# Fitting a helical minibinder to a loop on a CYTH domain protein

The surface covered by this binder consisted of a loop and the helical stretches beside it, on a CYTH domain-containing protein from Bacillaceae. Like many protein surfaces, it mixed nonpolar side chains with charged groups and exposed backbone.

Target sequence: MSQELEIEFKNMVSETDFKRLVDAFHLQVEDFQIQHNHYFDTENFLLKQAGCALRIREKNRTFELTLKEPAADGLLETNQEISQAEAKALLTSNAFPDGPVKKAIPYVITDLAELKPFGTLSTKRAEVDYKGGLLVFDHSLYLGREDYEIEYEAVERKSGEEIFKDFLKSYQLPLKQADNKVRRFYNEKLRQSAGDQ

Starting minibinder, 81 residues: ESLMERFERIMREAPGLQELLRNPRFRREFEAAYAGFLRRLAEDLADVGDDPEEMRRGERTGEEHLVFFIRVIMDSWRRRQ

Every structure and every effect on binding described here came from computation, not from an experiment. All mutations were in the binder, and each mutant was built from and compared with the best design at that point, called the template.

## The fourth helix and the target loop

G58F+T61R was predicted to improve binding. The model had been unable to place the starting design reliably, but this mutant settled with its fourth helix against the target. Binder R61 hydrogen-bonded to target Y107 and to the backbone of target K103 and A104, while also resting against that alanine. Binder F58 only grazed target Y107.

Arginine reaches much farther than threonine and is a good donor to backbone carbonyls, which may have helped, although the two mutations were not tested apart. Both were carried forward.

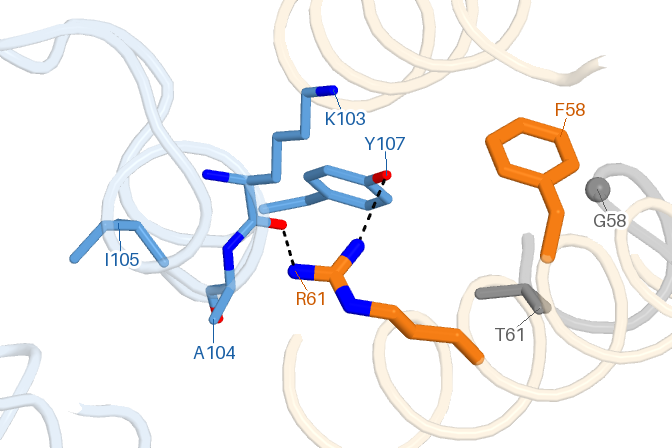
T61R and G58F near target K103, A104, I105 and Y107, with old side chains in gray, new ones in orange and target residues in blue. Here and below, any dashes link polar atoms that lie close in one sampled model; the text follows the consensus of the predictions, so the two can differ.

With H65Q, a turn farther along the helix, predicted affinity rose. The histidine had lain against target P106 and Y107. Glutamine stayed in contact with target Y107 and added a hydrogen bond to its backbone, while binder R61 lost its packing against target A104. The flexible amide probably reached the loop backbone more easily than the rigid ring could. This mutant became the template.

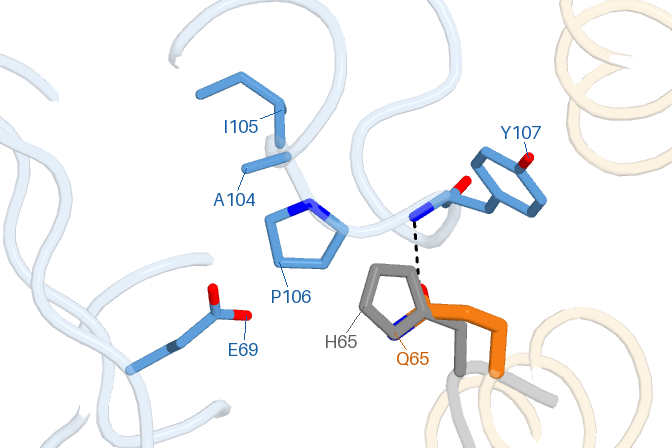
H65Q with target E69, A104, I105, P106 and Y107.

## Where the third and fourth helices met the target

R40F+F68W was far less likely to bind, by the model, which found no dependable placement for it. In the template, R40 on the third helix hydrogen-bonded to the backbone of target I105, P106 and I109 and lay against target Y107 and T110. Binder F68 touched target A50.

A phenylalanine side chain cannot make those hydrogen bonds, and tryptophan may have been too large for the spot beside the alanine. Either could have disrupted the interface, and neither was kept.

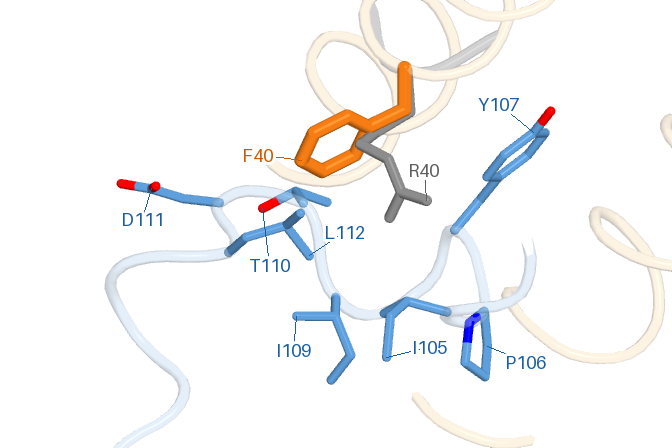
R40F, laid onto the template's pose, with target I105, P106, Y107, I109 and T110.

F37M+R61D was expected to hurt binding severely. Methionine at binder position 37 still met target Y107, as phenylalanine had. Aspartate at 61, however, gave up the arginine's hydrogen bond to that tyrosine and had no lasting contact with the target. A short, negative side chain seemed a poor match for a place near backbone carbonyls, but losing the aromatic ring at 37 may also have mattered. The template stayed as it was.

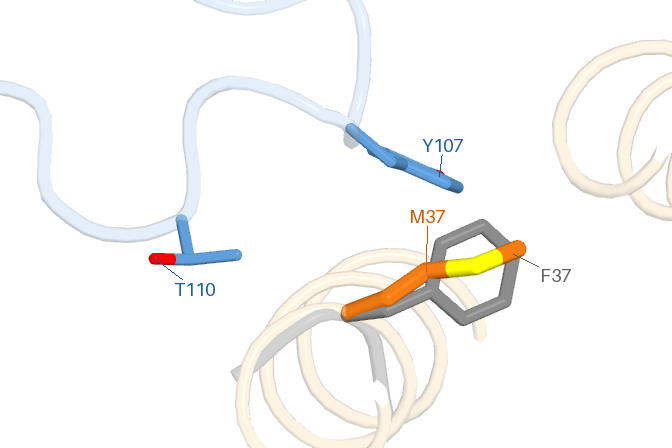
F37M beside target Y107 and T110.

Predicted affinity fell sharply with F37I+R71F. Binder I37 remained against target Y107, and position 71 had no stable target contact as either residue. The losses appeared elsewhere: binder R40 no longer bonded to the backbone of target I109, binder R61 let go of target Y107, and binder F69 came away from target V108.

A branched isoleucine might have shifted how the helices sat on the loop. Both mutants lacking F37 fared badly, which suggested a role for its ring, but each carried a second mutation. This pair was dropped too.

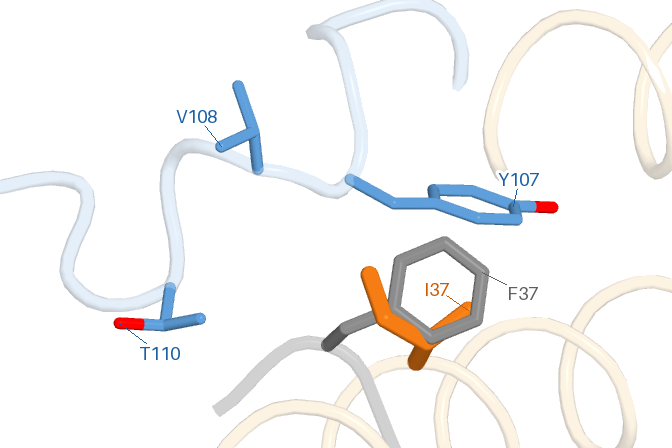
F37I with target Y107, V108 and T110.

G36Y+Q65M was predicted to impair binding greatly, and its position on the target became uncertain. Binder G36 had just brushed target T110, so there may have been little room for a tyrosine. Methionine at 65 also removed the amide that had bonded to the backbone of target Y107. Crowding and a lost hydrogen bond were both plausible causes, and the template was retained.

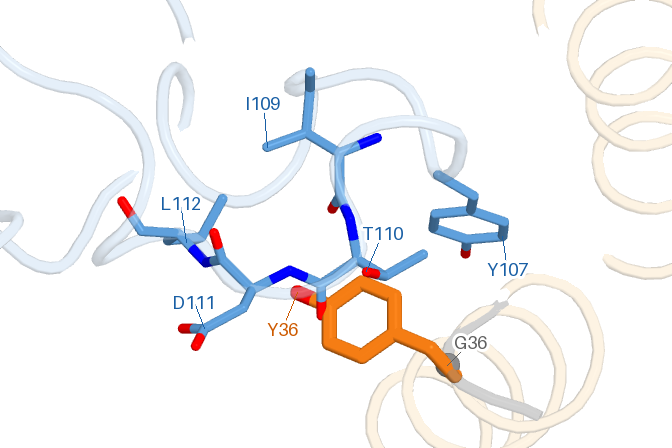
G36Y, superimposed on the template's pose, near target Y107, I109, T110, D111 and L112.

For Q65D+F69M, the model predicted a large fall in affinity. The mutated positions kept their contacts: binder D65 touched target Y107 and bonded to its backbone, and binder M69 lay against target V108. Elsewhere, binder R61 traded its hydrogen bond to target Y107 for one to the backbone of target I105, and binder R79 lost its bond to target Q49.

Partly burying a charged aspartate may have been costly, or methionine may have covered the valine less well than a ring did. Neither mutation went forward.

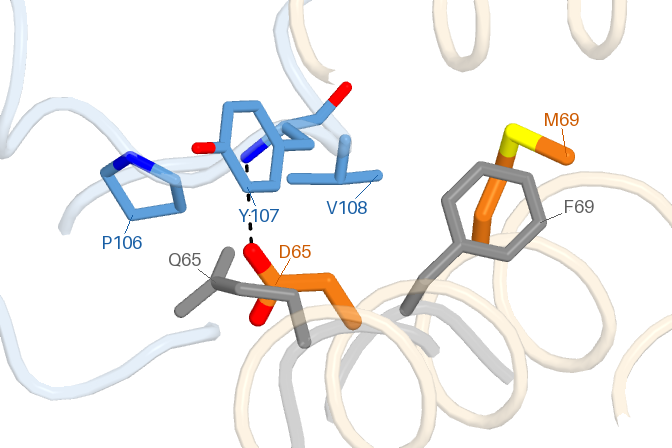
Q65D and F69M with target P106, Y107 and V108.

R61M left predicted binding about the same and was not adopted. Methionine replaced the hydrogen bond to target Y107 with nonpolar contact against the same residue, and the bond from binder R79 to target Q49 disappeared again.

This single mutation suggested that position 61 needed reach more than positive charge, since arginine and methionine both got to the tyrosine and aspartate did not. It also made those lost hydrogen bonds an unlikely explanation, on their own, for the result with Q65D+F69M.

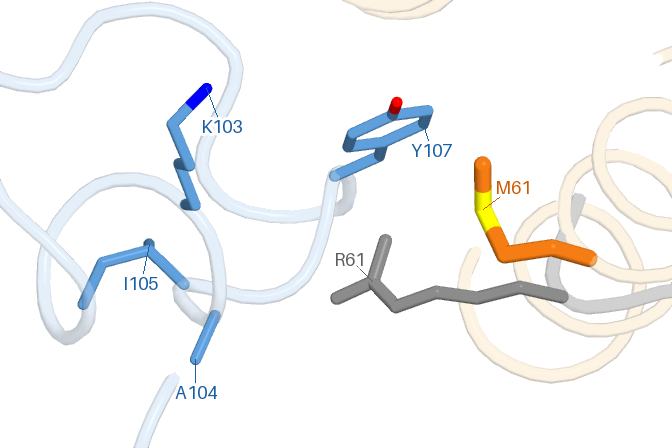
R61M near target K103, A104, I105 and Y107.

## The patch around target A50 and V108

V72T made little difference to predicted affinity. Threonine sat against target V108 just as valine had. The two side chains have nearly the same shape, which probably let the site tolerate a hydroxyl in place of a methyl group. The template kept its valine.

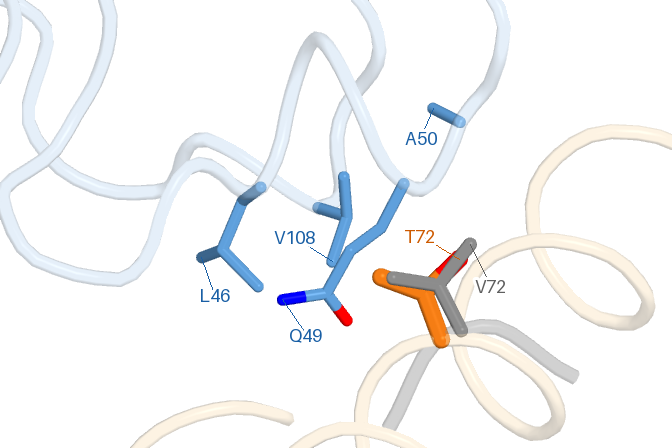
V72T among target L46, Q49, A50 and V108.

F68L+I73F was more likely to bind, by the model. Binder L68 preserved the contact that phenylalanine had made with target A50, whereas binder F73 lost the isoleucine's contact with target V108 and found no steady replacement. These contacts did not explain the gain. Leucine may have fitted the alanine more comfortably, but neither mutation was tested alone. Both entered the template.

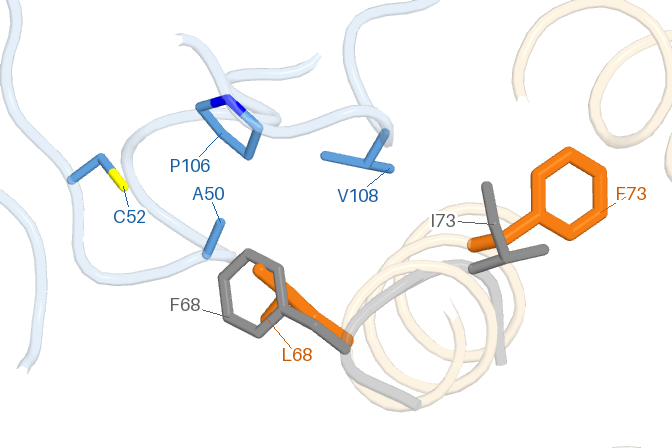
F68L and I73F with target A50, C52, P106 and V108.

## The binder's loops and the rim of the interface

S2D+G16D was expected neither to help nor to hurt appreciably. Both positions lay in binder loops and had no persistent contact with the target before or after mutation. The added negative charges were presumably too far from the interface to matter, and they were left out.

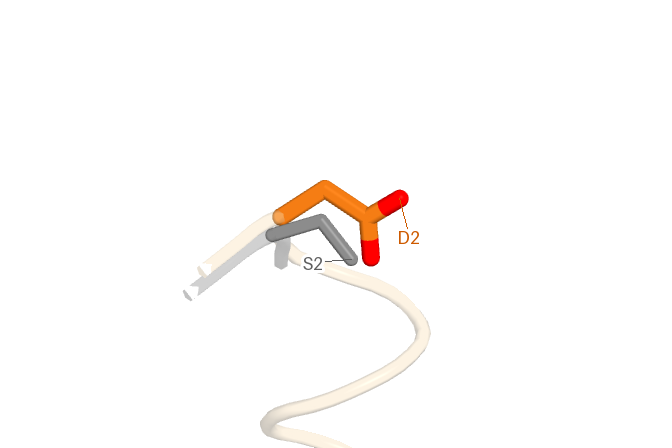
S2D, with no target residue close enough to be drawn.

Predicted affinity held roughly steady with R80H, near the end of the fourth helix. Arginine had only skimmed target N44, and histidine rested against it more fully. Extra contact at this edge apparently added little, so the template kept R80.

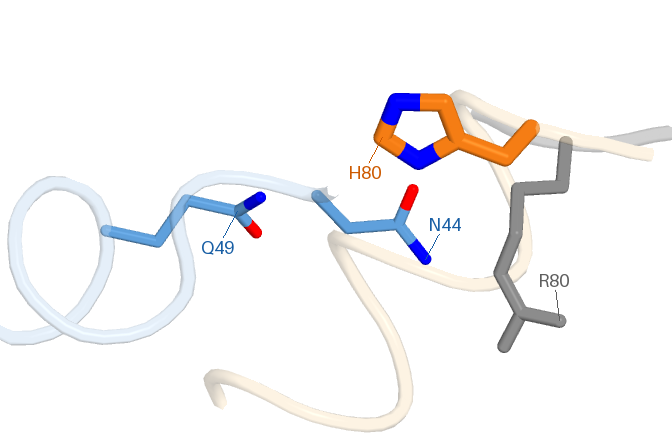
R80H beside target N44 and Q49.

## From target K103 across the loop to target Q49

D47N+V72L was predicted to impair binding. Binder D47 had formed a salt bridge with target K103, and the neutral asparagine made only a glancing contact with that lysine. Binder L72 touched target Q49, A50 and V108, as valine did in this template. The lost charge pair was the more visible explanation, although the larger leucine could also have fitted less well. The pair was set aside.

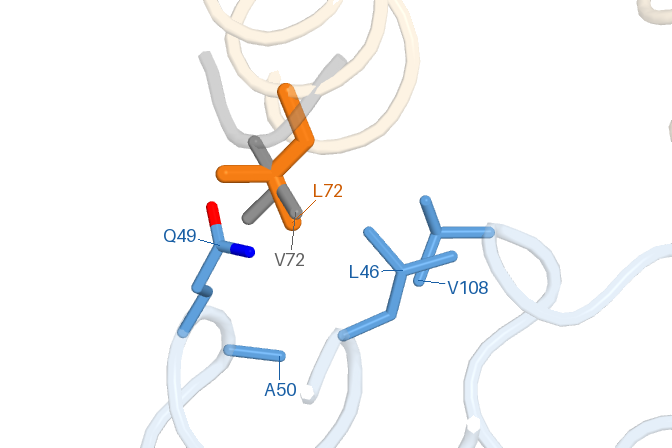
V72L among target L46, Q49, A50 and V108.

R40S made binding much less likely, by the model, and was not kept. The arginine had bonded to the backbone of target I105, P106 and I109 while lying against target I105, Y107 and T110. With serine there, the binder took up a different pose, in which S40 made only faint contact with target R183.

Because this mutation came alone, it gave the clearest evidence that binder R40 anchored the modelled complex. Serine was probably too short to span the loop's carbonyls, and the phenylalanine tried earlier had bulk but no side-chain donors.

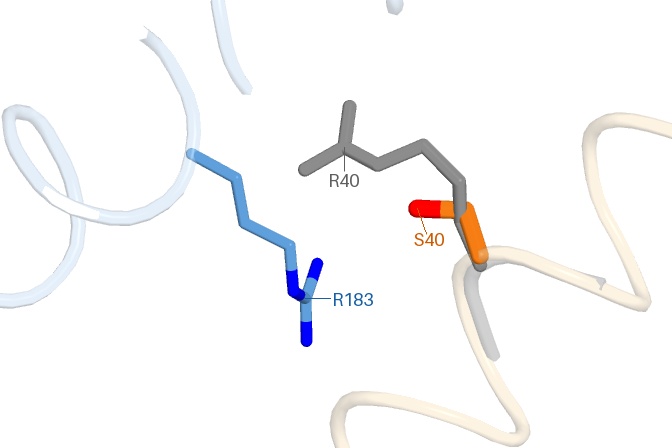
R40S near target R183, with the old binder laid onto the new pose.

Q18P+R79Q left predicted affinity essentially unchanged. Binder position 18, in the second helix, had no regular target contact as either residue, and position 79 touched target Q49 only lightly as arginine or glutamine. Proline can disturb a helix, but any such effect did not show in the predicted binding. The template was left unchanged.

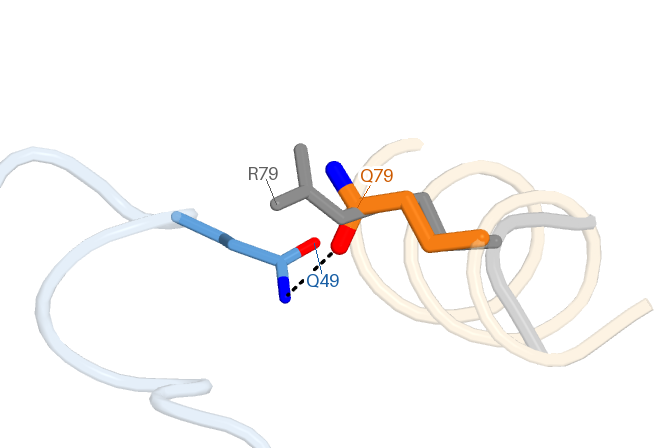
R79Q beside target Q49.

## The whole interface

The best design in the series was G58F+T61R+H65Q+F68L+I73F. It was predicted to bind far better than the starting design, and its interface was modelled with confidence.

Final sequence: ESLMERFERIMREAPGLQELLRNPRFRREFEAAYAGFLRRLAEDLADVGDDPEEMRRFERRGEEQLVLFIRVFMDSWRRRQ

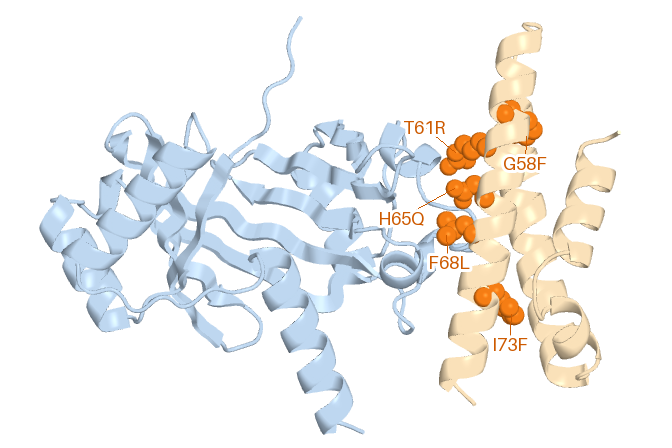
The final complex, with the target in pale blue, the binder in pale orange and the side chains that differ from the start as orange spheres.

The predictions favored a binder that hydrogen-bonded to the backbone of the target loop and surrounded target Y107. Arginine at binder position 40 and glutamine at 65 had the strongest support, each from a single mutation. Binder F37, L41 and D44 also lay against the tyrosine, with D44 adding a hydrogen bond. Binder position 61 appeared to need a long side chain, with arginine and methionine about equally suitable.

Around this center, the favored design placed nonpolar L68, F69 and V72 over target A50 and V108, with threonine tolerated at 72, and paired its acidic D47 with target K103. The mutations tried in the binder's loops and near its C terminus mattered little.

Above all, the predictions argued against replacing binder R40. With less certainty, because the mutations came in pairs, they also disfavored aspartate at binder positions 61 and 65, methionine at 65 or 69, bulkier residues at 36, 68 or 72, loss of the ring at 37, and loss of the negative charge at 47.